Side-chain substitutions in an antibody Fv modelled against a Myxococcus acyl carrier protein

The starting design is an antibody Fv that sits against an acyl carrier protein from Myxococcus, using mainly its third heavy-chain loop, with support from the first heavy-chain loop and the light-chain framework. All structures here are predicted, and every verdict on binding comes from computed assessment of their interfaces, not from measurement.

The target sequence is: MTDEQIRGVVHQSIVRVLPRVRSNEIAGHLNLRELGADSVDRVEILTSILDSLRLQKTPLAKFADIRNIDALVAFLAGEVAGG

The starting design is: VH: EVQLVESGGGLVQPGGSLRLSCAASGFPIKGLYFSWVRQAPGKGLEWVANIKHDGNKKYYLDSLKGRFTISRDNAKNSLYLQMNSLRAEDTAVYYCARARPYSLNLLYPWGQGTLVTVSS VL: DIQMTQSPSSLSASVGDRVTITCRASQGFNNKLAWYQQKPGKAPKLLLYATSILHSGVPSRFSGSGSGTDFTLTISSLQPEDFATYYCQQGYGNRFTFGQGTKVEIK

Here is the predicted structure of the unmutated complex.
């Protein structure tokens, strides 16, 4: 998968959990909290992304230091390539 | 602040009808899923109904089918439970909650509940 | 529908005790099990979800485990604020079912 395809999955998952957020508002420097996600929203978004990318076994703890959407996409790209 | 607030509970005679409301504040309900859950006095939690994001699919506890109708009005940011042909066993606190059906299959957040008492 | 059976229905325990509550499903599902805590006169409070994830603000003495049909909630050292009724819940297929509840009482 390309980074663009991974970013598409990330955007789709965010919009599904936070339908107030539009895809064009998801700037790479923002984090999920800045997009309006509470703690349950964050876990729902991350779990949805991992399911879509067939990375269901990835521990959520690996996302603890992910600071923004760009970093999330980069991390996921590494996980997809390694698996 | 995010809240769900139920209203419309009260005392009603057997065979009567009552409409419960659930008003959401701090977030729009459009695009989201919701449930009603009830709890009879001294009893456990019982799922009543789910409604999908567009209202096209509704799911009910089988024993309530035909008597209860879940609905939504996205413009009023509200959910409803229409309860008809009420019986004493429908006496319960009724909660609304956001359902999360995609990857978590849980109910969060919950409203505070509204009491329905069906008695002569 | 998937039936959820909790054990025990009630228990008496002292502060500091380790408490284990089990929840058994009538058939396997996607392992997305939630636990709720409820105190009298209050709405249920989300405690754990996805079998083992603690909700924000829930103390680390609470833990969850299980897979297939058998799931467990554990309180490692019971505190006074933990006396409550606990419910498990599954939601596979947009139909939610709860266990019957487990009341944890002070001894």
């Amino acid at each position: 998968m390309t980074d663009e395809q991974i970013r598409g999955v990330v955007h789709q998952s965010i919009v599904r959990v936070l339908p107030r957020v539009r895809s064009n508002e998801i700037a790479g420097h923002l984090n999920l909290r800045e997009l309006g996600a509470d703690s349950v929203d964050r876990v729902e978004i991350l779990t949805s992304i991992l399911d879509s990318l067939r990375l269901q076994k990835t521990p959520l703890a690996k996302f603890a230091d992910i600071r923004n959407i760009d970093a999330l996409v980069a991390f996921l790209a590494g996980e997809v390539a390694g698996g | 602040e995010v809240q769900l607030v139920e209203s419309g509970g009260g005392l009603v005679q057997p065979g009567g009808s009552l409409r419960l409301s659930c008003a959401a504040s701090g977030f729009p309900i459009k695009g989201l899923y919701f449930s009603w859950v009830r709890q009879a006095p001294g009893k456990g939690l019982e799922w009543v109904a789910n409604i999908k994001h567009d209202g096209n699919k509704k799911y009910y506890l089988d024993s309530l089918k035909g008597r209860f109708t879940i609905s939504r009005d996205n413009a009023k940011n509200s959910l409803y439970l229409q309860m008809n042909s009420l019986r004493a066993e429908d006496t319960a606190v009724y909660y609304c909650a956001r359902a999360r059906p995609y990857s978590l299959n849980l109910l969060y957040p919950w409203g505070q509940g509204t009491l329905v008492t069906v008695s002569s | 529908d998937i039936q959820m059976t909790q054990s025990p229905s009630s228990l008496s325990a002292s502060v500091g005790d380790r408490v284990t509550i089990t929840c058994r499903a009538s058939q396997g599902f996607n392992n997305k099990l939630a636990w709720y805590q409820q105190k009298p006169g209050k709405a249920p409070k989300l405690l754990l979800y996805a079998t083992s994830i603690l909700h924000s603000g829930v103390p680390s003495r609470f833990s969850g485990s299980g897979s297939g049909t058998d799931f467990t909630l554990t309180i490692s050292s019971l505190q006074p604020e933990d006396f409550a009724t606990y419910y498990c819940q599954q939601g596979y297929g947009n139909r939610f079912t709860f266990g019957q509840g487990t009341k944890v009482e002070i001894k």

Residues are numbered sequentially along each chain, not by an antibody convention. Binder residues carry the prefix VH or VL, and unprefixed residues belong to the target.

In CDR-H3, VH R98 and VH R100 both form salt bridges with D41, on a helix of the target. VH R98 also hydrogen-bonds to the backbone of V17, while VH R100 pairs with E44 and lies against V40 and E44. Nearby, VH Y102 rests on R16, VH S103 on T47, VH L104 on E44 and VH Y108 on V40. The framework residue VL Y49 covers V40 and V43. From CDR-H1, VH L32 and VH P28 meet the target's loop residues P19 and R20, respectively. Each mutant is built on, and compared with, the current lead, initially this design.

The first mutant combines VH Y108→H with VL H55→R, and the predicted outcome is a loss of affinity. VH H108 still lies against V40, and the arginine in CDR-L2 settles onto V40, where the original histidine only grazes S39 and V40. However, VH R98 loses its salt bridge with D41. More polar surroundings may suit the valine poorly, but this pair alone cannot show which substitution is responsible.

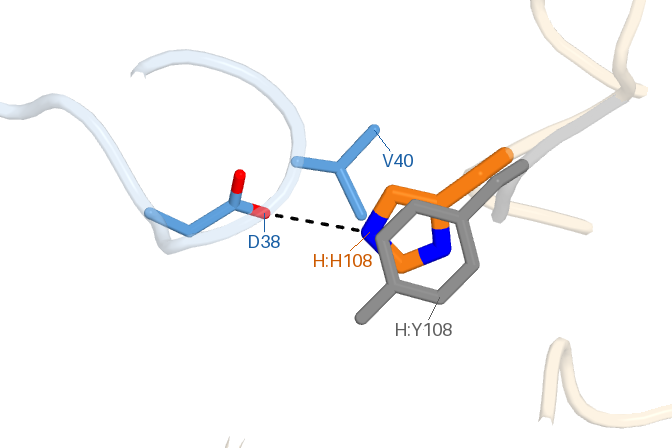
VH Y108→H is shown near D38 and V40, with the old side chain gray, the new one orange and the target's residues blue. Throughout, dashed lines are the polar contacts of just the one model drawn; a bond that most other predictions lack is treated as absent in the text.

If VH Y102→G is made, the binder is predicted to bind better. The tyrosine rests on R16, whereas the glycine has no steady contact with the target, so the contacts do not explain the gain. Glycine tolerates backbone angles that other residues cannot, and it may let CDR-H3 seat more comfortably. This mutant becomes the current lead.

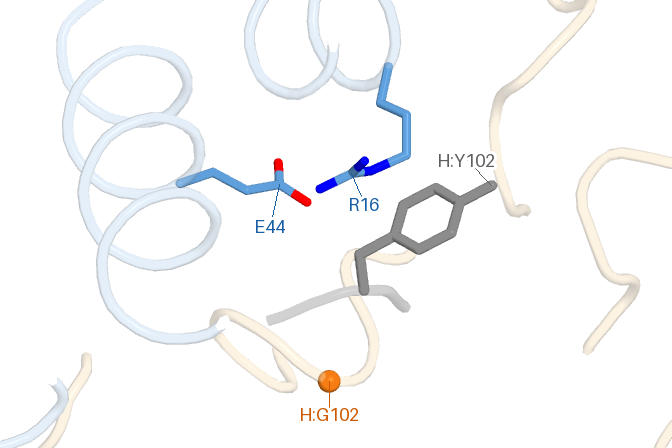
VH Y102→G is shown with R16 and E44.

With VH Y108→H alone, modelled binding falls below that of the current lead. The histidine keeps the contact with V40, VH S103 gains a hydrogen bond to E44, and VH L106 closes onto V40, but VH R98 loses the salt bridge it makes with E44 in the lead. Histidine is thus unfavorable even without a VL substitution, perhaps because its smaller, more polar ring covers the valine less well.

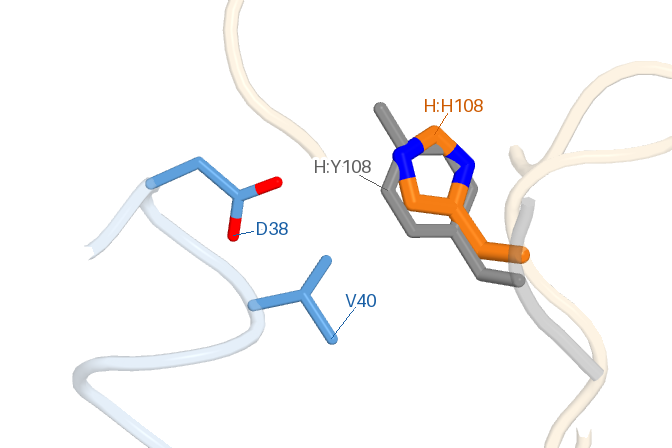
VH Y108→H is shown beside D38 and V40.

Following VH R98→Y and VH R100→F, the complex is predicted to be far less stable. In the current lead both arginines pair with D41 and E44, and VH R98 also binds the V17 backbone. The mutant cannot be placed on the target with confidence. Neutral rings cannot replace these salt bridges, which suggests that the acidic patch needs a positive partner, although the share of each arginine is unresolved.

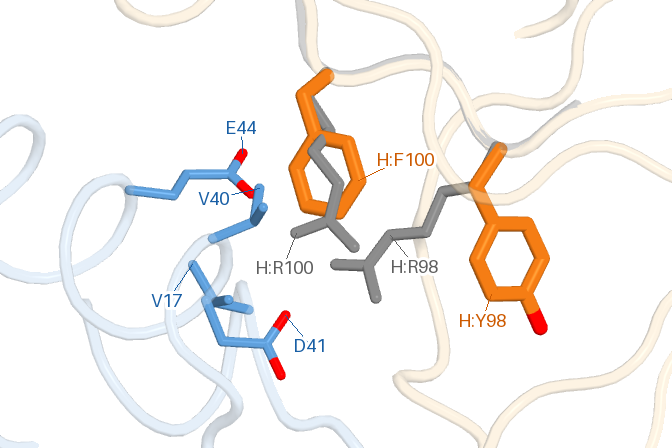
VH R98→Y and VH R100→F are overlaid on the earlier design's pose, with V17, V40, D41 and E44.

The mutant carrying VH K30→R and VH L106→I brings neither gain nor loss in predicted binding. Both substitutions preserve the side chain's character, and the two positions still only brush P19 and V40, respectively. Elsewhere, VH P28 gains contact with P19, VH L104 with V43, and VH S103 hydrogen-bonds to E44, while VH R98 loses its bridge to D41. These shifts may offset one another, and the lead is unchanged.

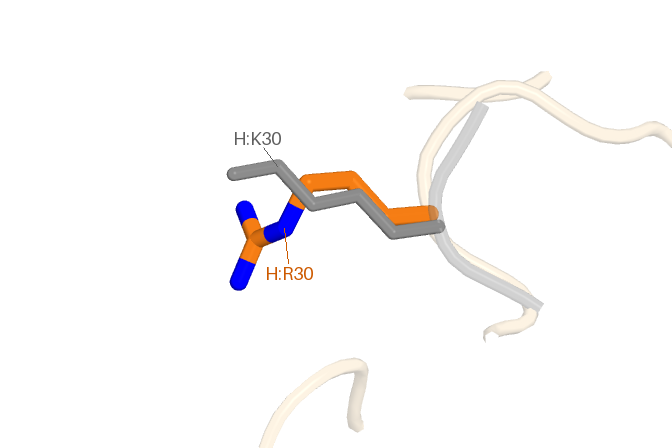
VH K30→R is shown, with no target residue close enough to be drawn.

Relative to the current lead, VL I53→F is expected to bind worse. The isoleucine in CDR-L2 scarcely reaches V43 and L60, and the phenylalanine lies against both, but VL Y49 loses its contact with V40. The larger ring may disturb this neighbor, so that hydrophobic contact added at the edge costs a more useful one nearer the center.

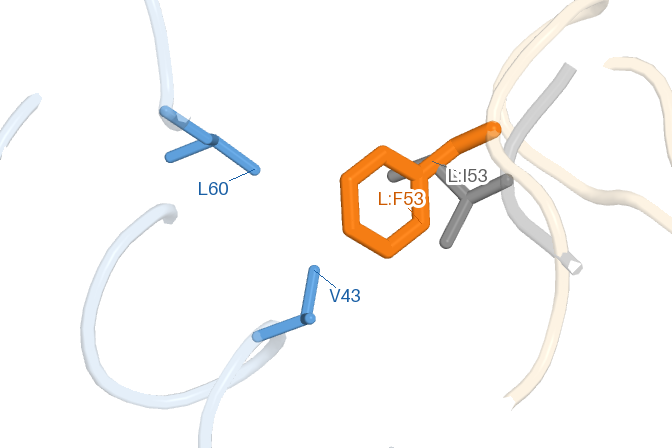
VL I53→F is shown with V43 and L60.

For VL Y49→N, the prediction is a loss of affinity. The tyrosine spans V40 and V43, while the short, polar asparagine only skims V43. VH L104 and VL I53 gain contact with V43, and VL K32 forms a salt bridge with D51, yet these additions apparently cannot replace a ring over both valines.

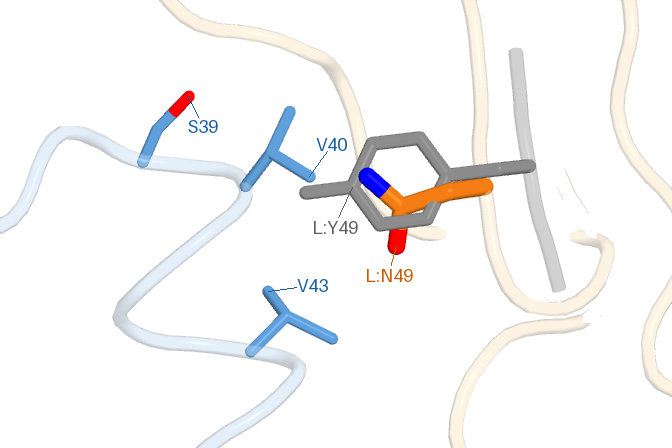
VL Y49→N is shown with S39, V40 and V43.

If VH S103→T is introduced, binding is expected to improve. In the current lead the serine touches E44 and T47. The threonine gives up T47 but both lies against E44 and hydrogen-bonds to it. Serine makes this bond in some other mutants, so threonine's advantage may be that its branched side chain holds the hydroxyl in position more reliably. The substitution is carried forward.

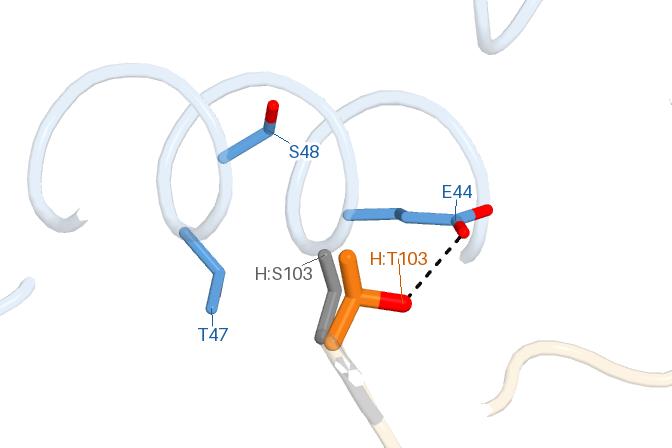
VH S103→T is shown with E44, T47 and S48.

With VH T103→D and VL S56→K together, modelled binding falls far short of the current lead. No reliable pose emerges. Aspartate replaces a hydrogen-bond donor to E44 with a like charge, making repulsion a plausible cause. The serine in CDR-L2 has only a glancing contact with S39, but an effect of the lysine cannot be excluded.

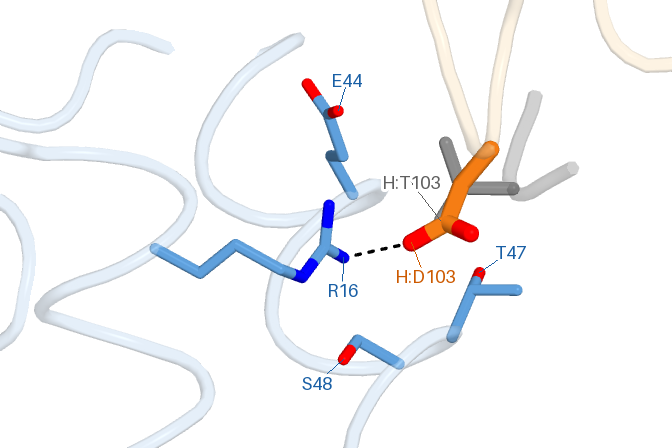
VH T103→D is shown with R16, E44, T47 and S48.

Following VH L32→A and VL Y49→F, the modelled complex is less stable. Alanine no longer reaches P19, whereas phenylalanine keeps both V40 and V43. VL H55 gains contact with V40 and VL S56 hydrogen-bonds to S39, but VH R98 loses its bridge to E44. Uncovering the proline is a reasonable explanation, though the missing tyrosine hydroxyl may also matter.

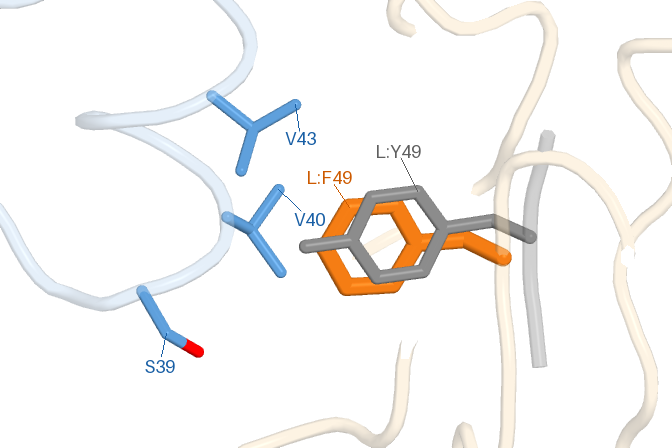
VL Y49→F is shown with S39, V40 and V43.

The mutant combining VH Y33→S and VL Y92→I is predicted to bind better and becomes the current lead. Neither position, in CDR-H1 and CDR-L3 respectively, touches the target steadily before or after substitution. The contacts therefore offer no explanation. An indirect effect on loop shape is possible, and the gain belongs to the pair.

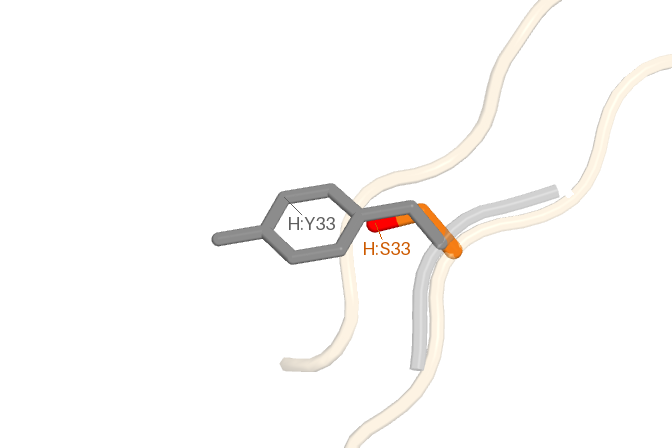
VH Y33→S is shown, with no target residue near enough to appear.

Relative to the current lead, VH K30→S probably binds about the same in the model. Serine, like lysine, makes only marginal contact with P19. Together with the earlier arginine mutant, this suggests that neither length nor charge matters much here. The lead retains its lysine.

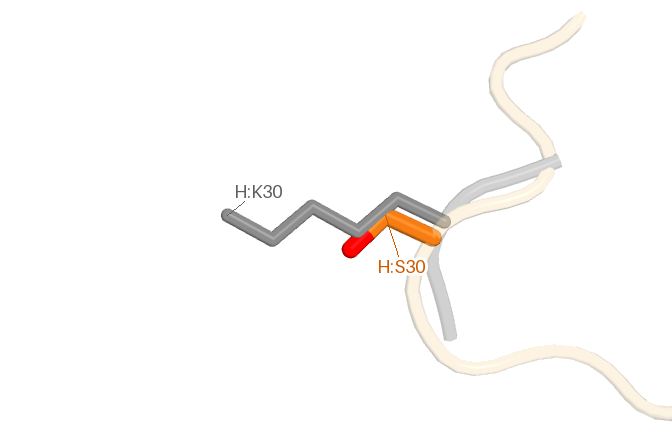
VH K30→S is shown, with no target residue within drawing range.

For VH G26→H, the predicted affinity is essentially unchanged. This CDR-H1 position hydrogen-bonds to R20 through its backbone, and the bond survives the substitution. A main-chain interaction needs no particular side chain, which probably explains the tolerance. The glycine stays.

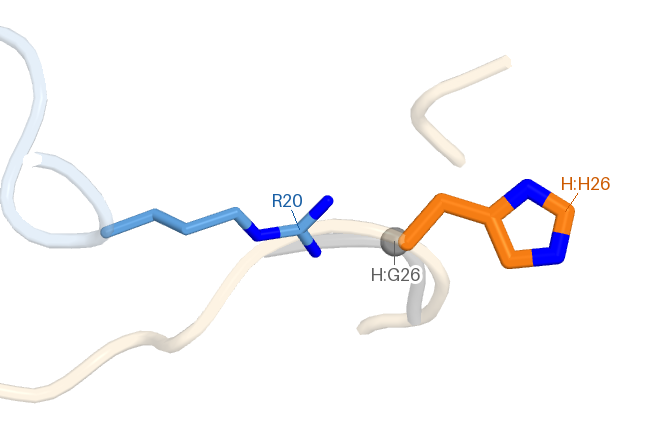
VH G26→H is shown with R20.

If VH Y108→L is made, the binder is expected to bind far worse. Leucine still contacts V40, and VH R100 gains contact with it, but VH R98 again loses its bridge to E44. Hydrophobicity alone thus seems insufficient. Since every mutant with histidine or leucine here loses a VH R98 salt bridge, the tyrosine may help position that arginine as well as cover the valine.

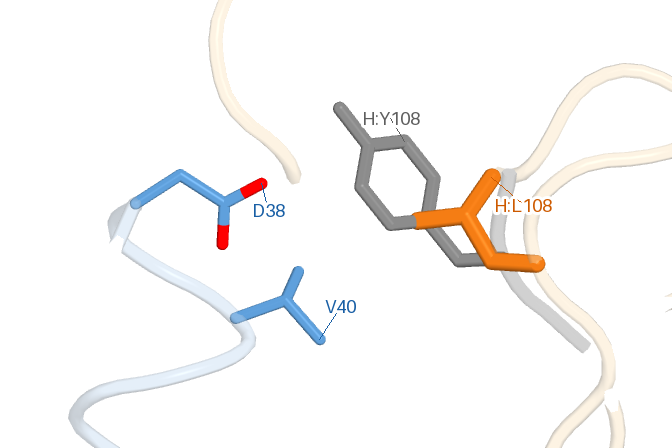
VH Y108→L is shown with D38 and V40.

With VL Y49→W, predicted binding drops far below that of the current lead. Tryptophan lies against V40 and V43 just as tyrosine does, so the contacts alone do not account for the loss. Read alongside the asparagine mutant, the result suggests a space fitted to a single six-membered ring.

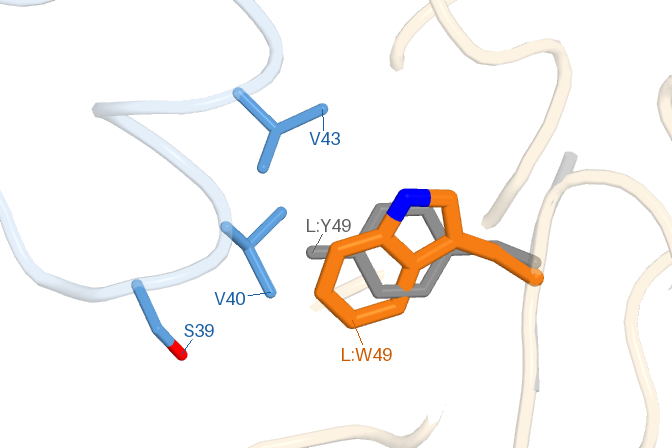
VL Y49→W is shown with S39, V40 and V43.

Following VH L32→W and VL K32→N, the complex is computed to be far less stable. In the current lead the leucine rests on P19, and the CDR-L1 lysine lightly touches T47 and D51. The mutant has no dependable pose. Tryptophan may crowd the space beside P19, and asparagine removes a positive charge near D51, but these effects cannot be separated.

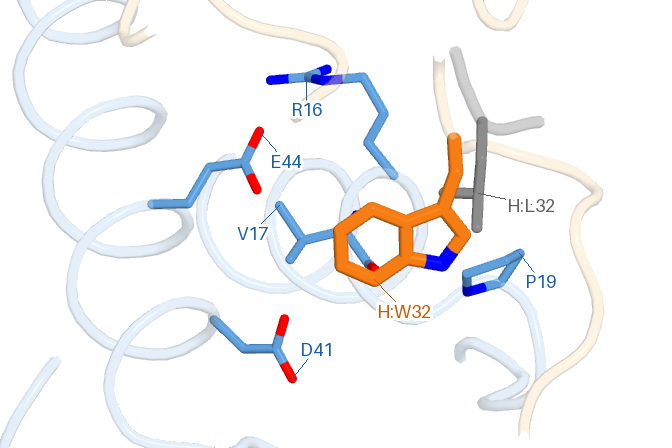
VH L32→W is overlaid on the earlier design's pose, with R16, V17, P19, D41 and E44.

The best design overall carries VH Y33→S, VH Y102→G, VH S103→T and VL Y92→I. Its interface is modelled with confidence, and it is predicted to bind far better than the starting design.

Its sequence is: VH: EVQLVESGGGLVQPGGSLRLSCAASGFPIKGLSFSWVRQAPGKGLEWVANIKHDGNKKYYLDSLKGRFTISRDNAKNSLYLQMNSLRAEDTAVYYCARARPGTLNLLYPWGQGTLVTVSS VL: DIQMTQSPSSLSASVGDRVTITCRASQGFNNKLAWYQQKPGKAPKLLLYATSILHSGVPSRFSGSGSGTDFTLTISSLQPEDFATYYCQQGIGNRFTFGQGTKVEIK

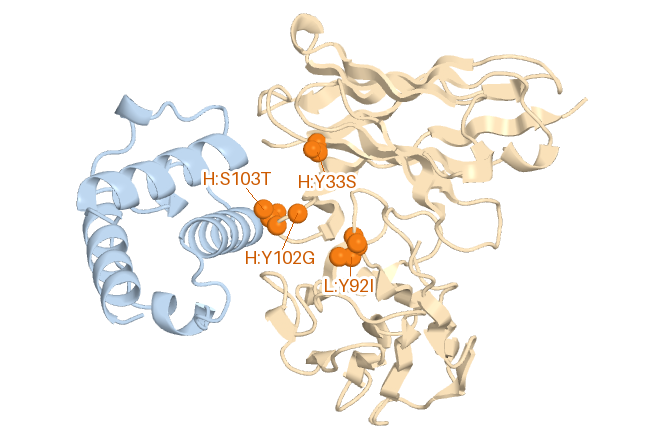
The final complex is shown with the target pale blue, the binder pale orange and the side chains that differ from the start as orange spheres.

The predictions favor a binder that meets the acidic and hydrophobic parts of the target's helical face together. The acidic part calls for arginines, with VH R100 bridging D41 and E44 and VH R98 holding E44 and the V17 backbone, and for a small neutral hydrogen-bond donor, preferably threonine, at VH 103. The hydrophobic part favors tyrosine at VH 108 over V40 and at VL 49 over V40 and V43, with VH L104 also against V43. At the target's loop, VH P28 and a medium-sized aliphatic residue, VH L32, cover P19, while the VH 26 backbone binds R20.

Away from steady contact, the models prefer glycine to tyrosine at VH 102 and favor VH S33 together with VL I92, while VH 26 and VH 30 tolerate the substitutions tried. They disfavor exchanging both arginines for aromatics, replacing either interface tyrosine, and enlarging VL 53 to phenylalanine. On the weaker evidence of paired substitutions, they also argue against an acid beside E44 and against a much smaller or larger residue at VH 32.